Side-chain changes in a nanobody modelled against an Actinopolyspora acetyltransferase

The target was an acetyltransferase of the GNAT family from Actinopolyspora, possibly a single domain of the protein. The site comprised one face of a helix and the strands beside it, where small and hydrophobic side chains lay among charged ones.

Target sequence: MSVEIRKAERGEEQRLTWIQRQAWSPETSPAPPRPSGESIFDGHVEAGNVLVADASGLAVGFSKLVPLTTSSPRLAGTGDHVQQLHGLSVLPDHRGRGIARMMLAAVRAESLRRGATRVTLRVLGTNQRAMRLYRAAGYEVEGRLRGEFRIGDRFVDEVLMALELSS

Starting nanobody sequence: QVQLVESGGGLVQSGDSLRLSCTASGRTFDIVLMGWYRQAPGKRRELVADIFNSGNPNYADSVKGRFTISRDNTKDTVYLQMNSLKPEDTAVYYCNAISVSSPGPYWGKGTQVTVSS

Co-folded model of the target and the binder:
Amino acid sequence: MSVEIRKAERGEEQRLTWIQRQAWSPETSPAPPRPSGESIFDGHVEAGNVLVADASGLAVGFSKLVPLTTSSPRLAGTGDHVQQLHGLSVLPDHRGRGIARMMLAAVRAESLRRGATRVTLRVLGTNQRAMRLYRAAGYEVEGRLRGEFRIGDRFVDEVLMALELSS
Amino acid sequence: QVQLVESGGGLVQSGDSLRLSCTASGRTFDIVLMGWYRQAPGKRRELVADIFNSGNPNYADSVKGRFTISRDNTKDTVYLQMNSLKPEDTAVYYCNAISVSSPGPYWGKGTQVTVSS
Repeated sequence: MSVEIRKAERGEEQRLTWIQRQAWSPETSPAPPRPSGESIFDGHVEAGNVLVADASGLAVGFSKLVPLTTSSPRLAGTGDHVQQLHGLSVLPDHRGRGIARMMLAAVRAESLRRGATRVTLRVLGTNQRAMRLYRAAGYEVEGRLRGEFRIGDRFVDEVLMALELSS
Repeated sequence: QVQLVESGGGLVQSGDSLRLSCTASGRTFDIVLMGWYRQAPGKRRELVADIFNSGNPNYADSVKGRFTISRDNTKDTVYLQMNSLKPEDTAVYYCNAISVSSPGPYWGKGTQVTVSS
């Protein structure tokens, strides 16, 4: 059975947190792993803002796609055209199967559905795999915050990327 | 390299039903979303409904409860069942599709739906 895209459902919180923990590494995130009991739906992020890659009835990846105006309500009217991609997690055992590329297409589809012209994201400079995937999906670097995080014994950059949407 | 062909439009009376269909051909294996937009004269094209390859649907508020979208992945076909039609639903209805490999949506040529009083 192929990979299918859907919105997350209420009740999936534990599975999605588990996926994020399995995909976590110091190269991909500046924060410690999300505690296993903590919901991925954090009061400002609803299930409708979470896209899920489903393989044979089971979530194997997800991403949070959050309108800028949800994160920053005072930007209503000026920021309505922007979506923010808050992470893209795929189970390690399911990598190399094109799932991340399909999820990025779903992000594009959902952003267009929402009327956005722009999708933004932040990625660690140490995450070369993700940057290659984002570039292949049409994202371009717009900025680099040098040494934004200290991870272990190294200072790590935060890279700002964006996709301009066409309809 | 995807072509979309709509069918099922026509002239009906207020309160009637119509069923639109749209079949995709070409490189269809990586289509993640199919759906329907509509455009009335002098208005912007607006979303009516769309559906992910999982069958997970989405509707504009103006059609919720009256329209149902469904998808048959074995036929690469999306359907729009339009019940309780109103004169305000009069428009050209366009099928669209979004794929992994294309930067923008594919569009059909549209089918006219006209709802008389």

All structures and binding effects described here were computed, and none was measured in an experiment. Residues are numbered sequentially along each chain, not by an antibody scheme.

In the starting model, the binder's CDR2 ran along the target strand from E4 to K7 and also reached target R113. CDR1 and CDR3 met the target helix between R101 and A109. Each design was made from, and compared with, the best one so far, called the reference. The starting nanobody was the first reference.

(1) Changing F to L at position 52 and V to I at position 100 gave a design predicted to bind far more weakly. In the reference, binder F52 in CDR2 lay against target I5, L51, A106 and R113, while binder V100 in CDR3 met target R101, M102 and A105. The new design could not be placed reliably on the target, and this pairing did not show which change was responsible. Neither was kept.

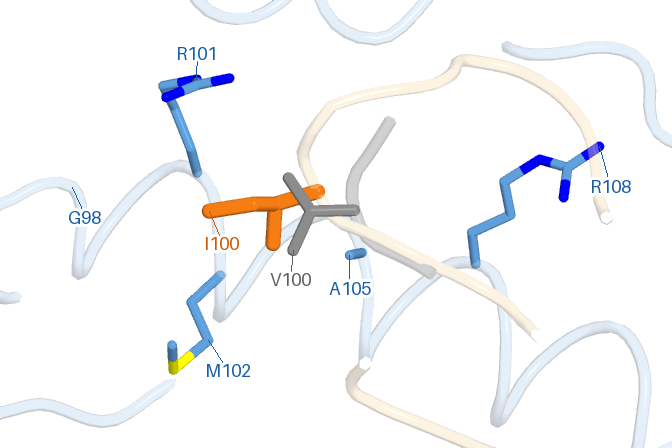
V to I at position 100 near target R101, M102 and A105, with the old side chain gray, the new one orange and target residues blue. These views use one predicted model apiece and draw its polar contacts as dashes; the text follows the consensus of the predictions, so the two can differ.

(2) With V to I at position 100 and P to N at position 105, predicted binding was greatly reduced. Binder P105 in CDR3 had rested on target S167, at the end of the chain, and no dependable complex emerged after the changes. Losing proline may have loosened the loop, or isoleucine may have crowded the helix, but the effects could not be separated. Both changes were dropped.

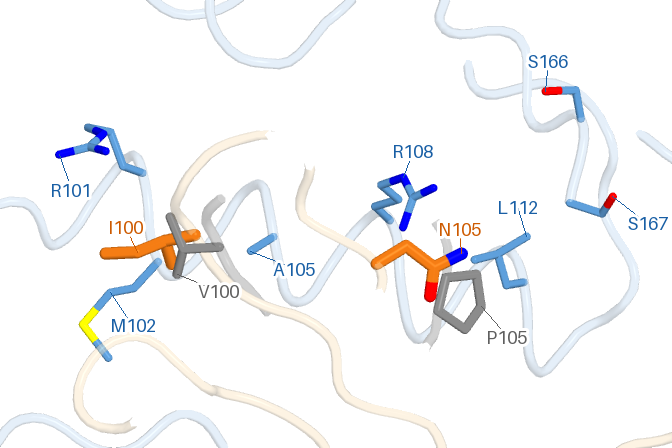
V to I at position 100 and P to N at position 105, with target R101, M102, A105, L112 and S167.

(3) The change of F to L at position 52, made alone, was predicted to make binding far worse. The binding arrangement was again uncertain, so this change was enough to cause a loss like that of design 1. Leucine is hydrophobic but smaller than phenylalanine, and it probably could not fill the space between the target's strand and helix. F52 stayed in the reference.

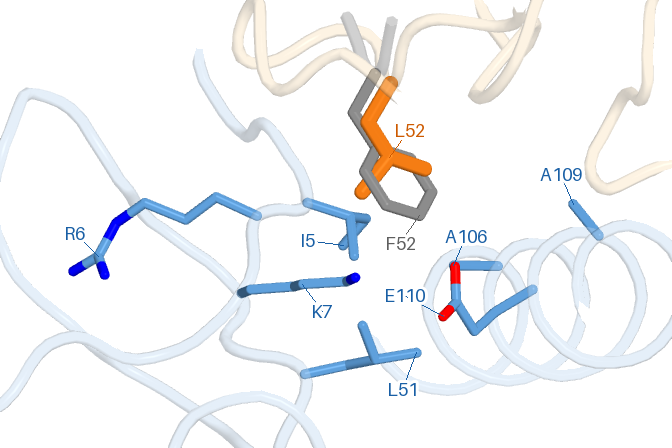
F to L at position 52, among target I5, L51, A106 and A109.

(4) A design with D to N at position 50 and S to G at position 102 was expected to be a much weaker binder. Binder D50 had formed a salt bridge with target R113, and the backbone of binder S102 had hydrogen-bonded to target R108. Asparagine removes the charge, and glycine makes a loop more flexible. Either could have contributed, but there was no trustworthy model of the new contacts. Neither change was retained.

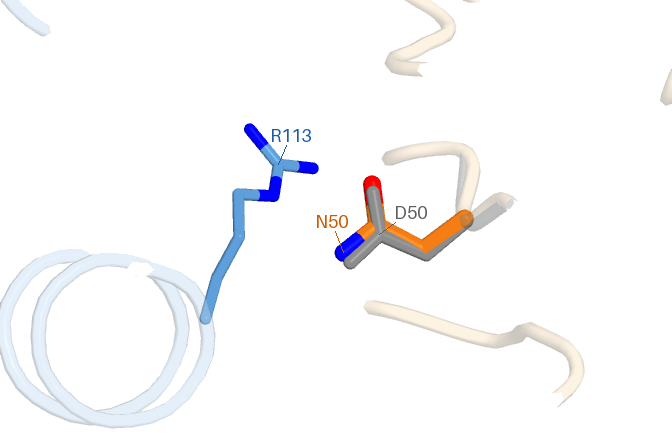
D to N at position 50 beside target R113, with the variant overlaid on the earlier design's pose.

(5) Predicted binding fell sharply on changing V to E at position 100. The design had no well-defined position on the target. Although target R101 offered a nearby positive charge, the valine had also covered target M102 and A105, and a carboxylate was probably costly against that nonpolar surface. The change was discarded.

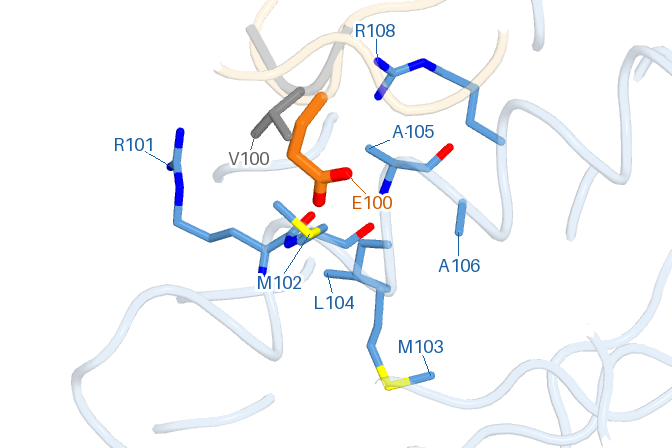
V to E at position 100 near target R101, M102 and A105, with the variant overlaid on the earlier design's pose.

(6) The design with V to Y at position 100 was predicted to bind more weakly. Tyrosine still touched target R101 and M102 but no longer A105, and binder S99 lost its backbone hydrogen bond to target R108. Binder N56 gave up its contact with target R6 and its bond to the K7 backbone, bonding instead to target R113, while binder F52 gained target A109. These scattered differences suggested that the bulky ring disturbed the fit well beyond CDR3. Valine was retained.

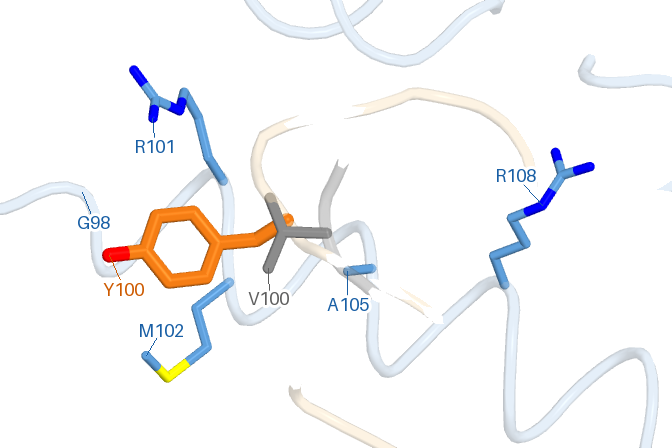
V to Y at position 100, with target R101, M102, A105 and R108.

(7) Changing F to W at position 52 and N to Q at position 58 improved predicted binding. Tryptophan kept the contacts with target I5, L51 and A106, lost R113, and added R6, A109 and E110. Glutamine stayed against target R113 and formed hydrogen bonds to it and to target K7, while binder S54 lost contact with target R6. The larger ring plausibly filled the space between strand and helix better, and the longer amide could reach more partners, though neither change was tested alone. Both entered the new reference.

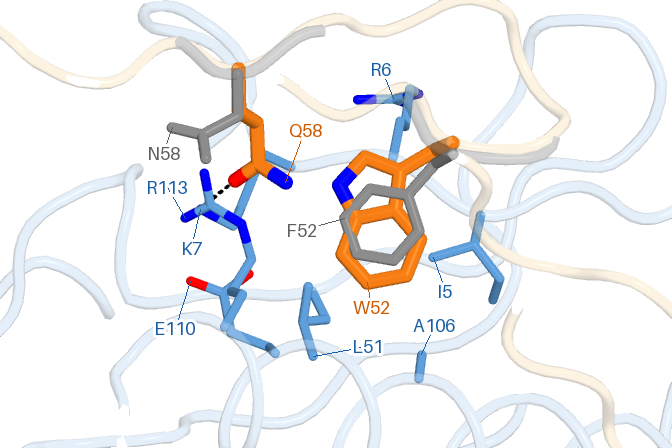
F to W at position 52 and N to Q at position 58, with target I5, K7, L51, A106, E110 and R113.

(8) With V to I at position 32, the design was predicted to bind more tightly. In the reference, this CDR1 valine had touched target I5, M102 and A105, whereas isoleucine sat on target A105 and A106. Alanines leave room on a helix surface, and the extra carbon may have filled it more snugly. This design became the reference.

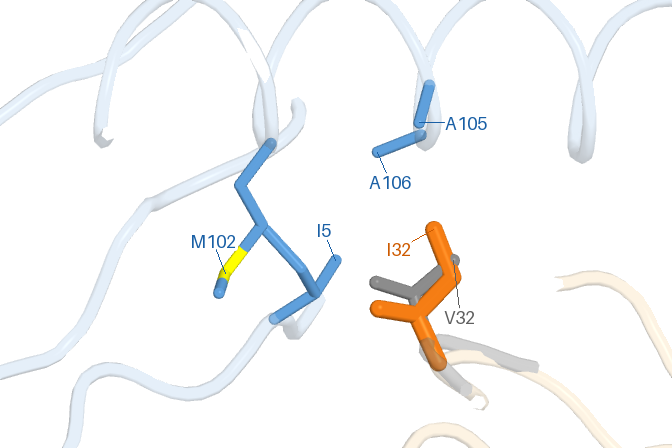
V to I at position 32, with target I5, M102, A105 and A106.

(9) Changing L to D at position 33 produced what was expected to be a far weaker binder. The CDR1 leucine had lain against target A109, and the aspartate design yielded no reliable complex. A short, charged side chain was probably a poor partner for that alanine, even with target R113 close by. Leucine was kept.

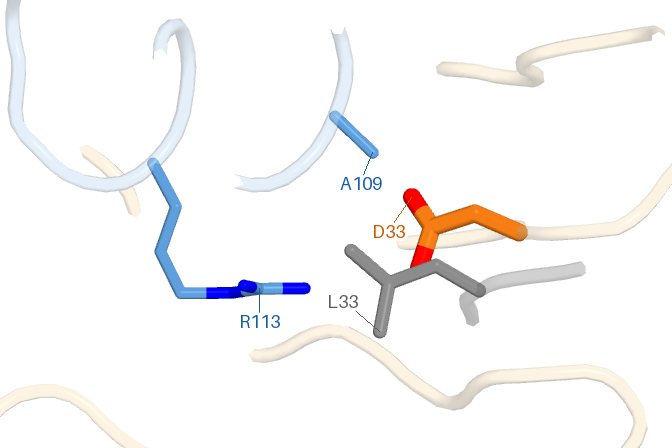
L to D at position 33, near target A109 and R113.

(10) Predicted binding was essentially unchanged by S to Y at position 99. The CDR3 serine had only grazed target A105, and tyrosine found no consistent partner. Elsewhere, binder I98 gained contact with target L112 while binder V100 lost target R101. The side chain at position 99 appeared to contribute little, and the change was not adopted.

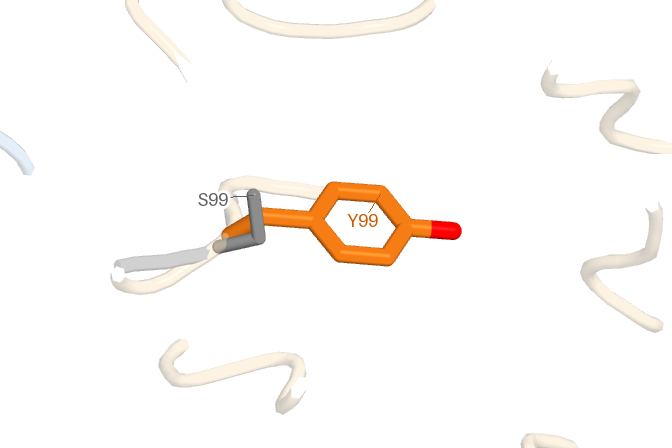
S to Y at position 99, with no target residue near enough to be drawn.

(11) The design carrying D to K at position 50 was predicted to bind far worse. It could not be positioned with confidence. Lysine replaced the acidic partner of target R113 with a like charge, probably turning attraction into repulsion. This agreed with design 4, in which the acid had also been removed, and the reference kept D50.

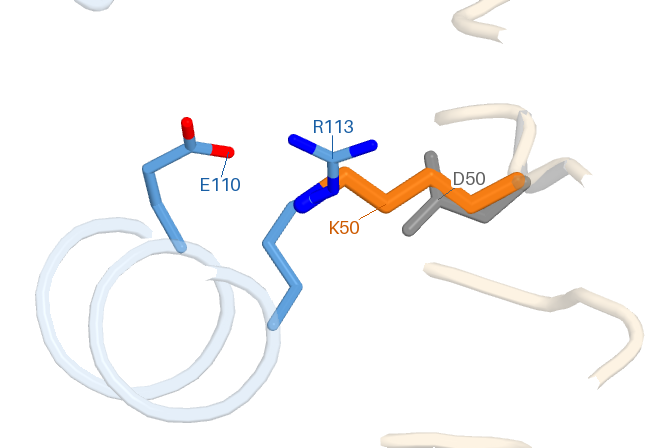
D to K at position 50 near target E110 and R113, with the variant overlaid on the earlier design's pose.

(12) Together, I to A at position 32 and P to W at position 105 greatly reduced predicted binding. Binder I32 had covered target A105 and A106, and binder P105 had touched target S167. The new contacts were uncertain. Alanine may have left a gap over the helix, and tryptophan may have crowded or reshaped CDR3, but neither effect was isolated. The reference stood.

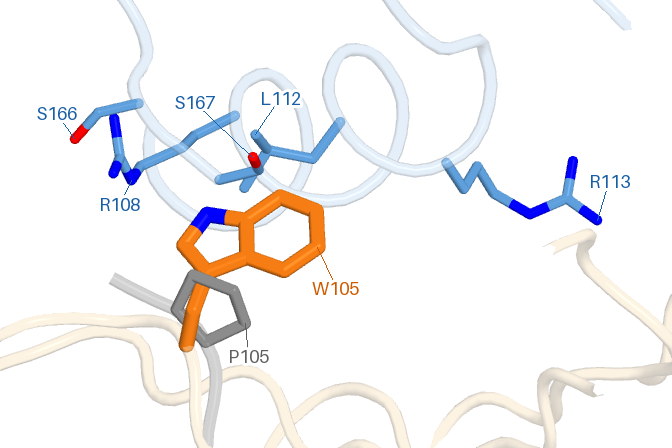
P to W at position 105 near target L112, S166 and S167, with the variant overlaid on the earlier design's pose.

(13) After a change of N to Q at position 56, the design was expected to be a stronger binder. This CDR2 residue kept its contact with target R6 and its hydrogen bond to the target K7 backbone, and now also lay against K7. Binder Q58 lost its hydrogen bond to target R113. The extra methylene seemed to add surface contact while preserving the amide's bond, and the change was carried into the reference.

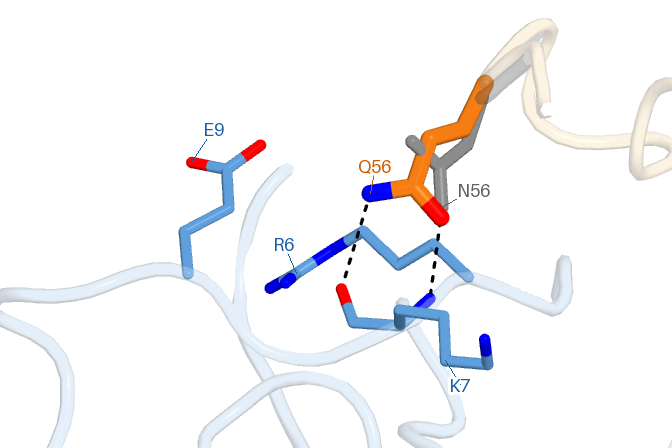
N to Q at position 56, with target R6, K7 and E9.

(14) A design combining I to Y at position 32 with N to T at position 53 was predicted to bind much more weakly. In the reference, binder I32 touched target I5, A105 and A106, while binder N53 touched target E4 and hydrogen-bonded to the I5 backbone. No convincing arrangement was found after the changes. Tyrosine may have been too large, or threonine too short to keep the bond. Both were set aside.

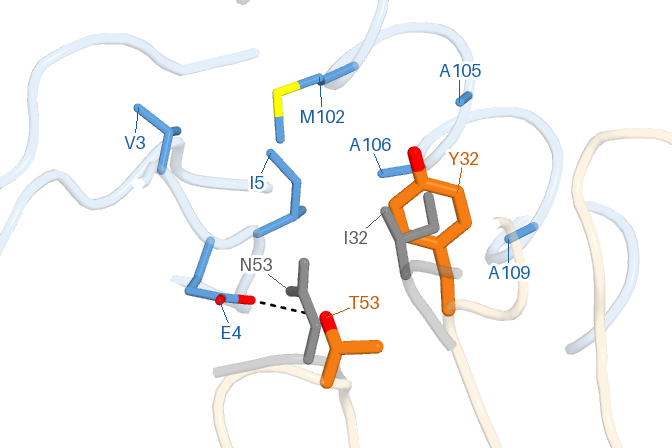
I to Y at position 32 and N to T at position 53, with target E4, I5, A105 and A106.

(15) Changing G to E at position 104 left predicted binding about the same. The CDR3 glycine had only brushed target S166, and glutamate made no lasting contact, probably remaining in solvent at the rim of the site. The change was not carried forward.

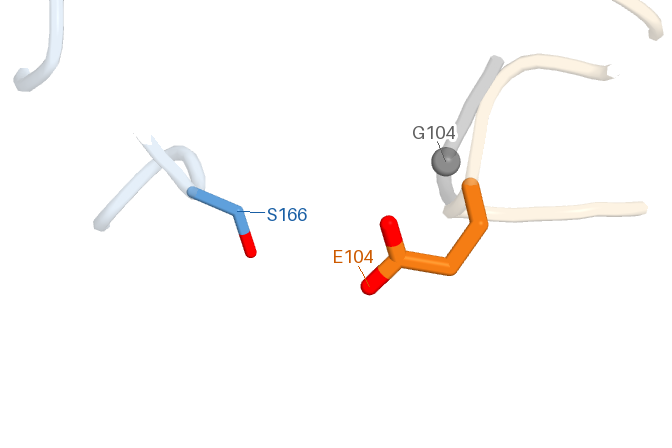
G to E at position 104, near target S166.

(16) With L to A at position 33, the design was predicted to bind far worse. Leucine had made only light contact with target A109 and R113 in this reference, and alanine just reached R113, yet the whole binder shifted. Binder I32 left target A105, and binder W52 left target A106 and A109. New interactions of binder Y37 with target R113 and binder R44 with target D80 did not compensate. Taken with design 9, this suggested that leucine helped to seat its neighbours on the helix, and it was retained.

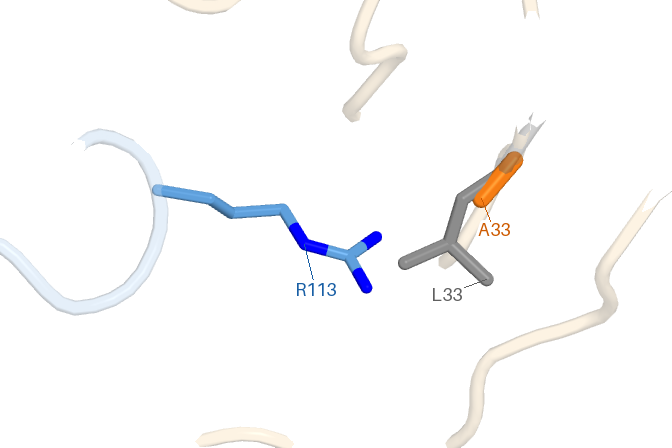
L to A at position 33 near target R113, with the old binder overlaid on the new pose.

The best design overall was design 13, which was predicted to bind far more tightly than the start, with a confidently modelled interface. It carried V to I at position 32, F to W at position 52, and N to Q at positions 56 and 58.

Final nanobody sequence: QVQLVESGGGLVQSGDSLRLSCTASGRTFDIILMGWYRQAPGKRRELVADIWNSGQPQYADSVKGRFTISRDNTKDTVYLQMNSLKPEDTAVYYCNAISVSSPGPYWGKGTQVTVSS

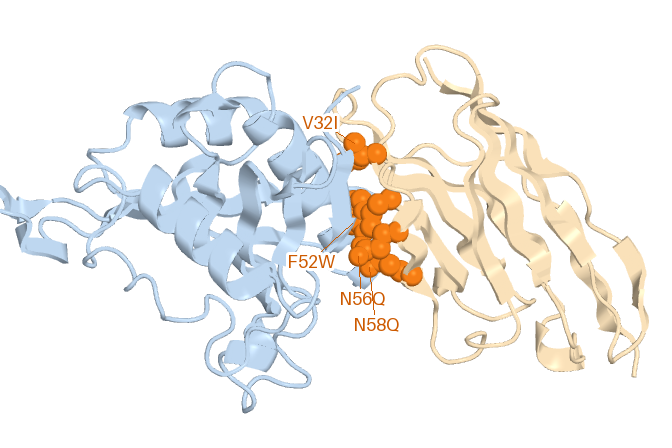
The final complex, with the target pale blue, the binder pale orange and the side chains that differ from the start as orange spheres.

The predictions favored a large aromatic residue at binder position 52, spanning the target's strand and helix, supported by medium-sized aliphatic residues along the helix: I32, L33 and V100. They also favored an acid at binder position 50 opposite target R113, and glutamines at 56 and 58 reaching target K7, although binder W52 and Q58 were only introduced together. In the favored model, binder N53 and S54 bonded to the target I5 backbone, and the CDR3 backbone bonded to target R108.

In the binder, the predictions argued against a smaller side chain at 52 or 33, a positive charge at 50, an acid at 33 or 100, and a bulky ring at 100. Replacements at 53, 102 and 105, alanine or tyrosine at 32, and isoleucine at 100 appeared only in unfavorable pairs, so their individual costs remained unknown. The larger side chains tried at 99 and 104 were tolerated but brought no predicted gain.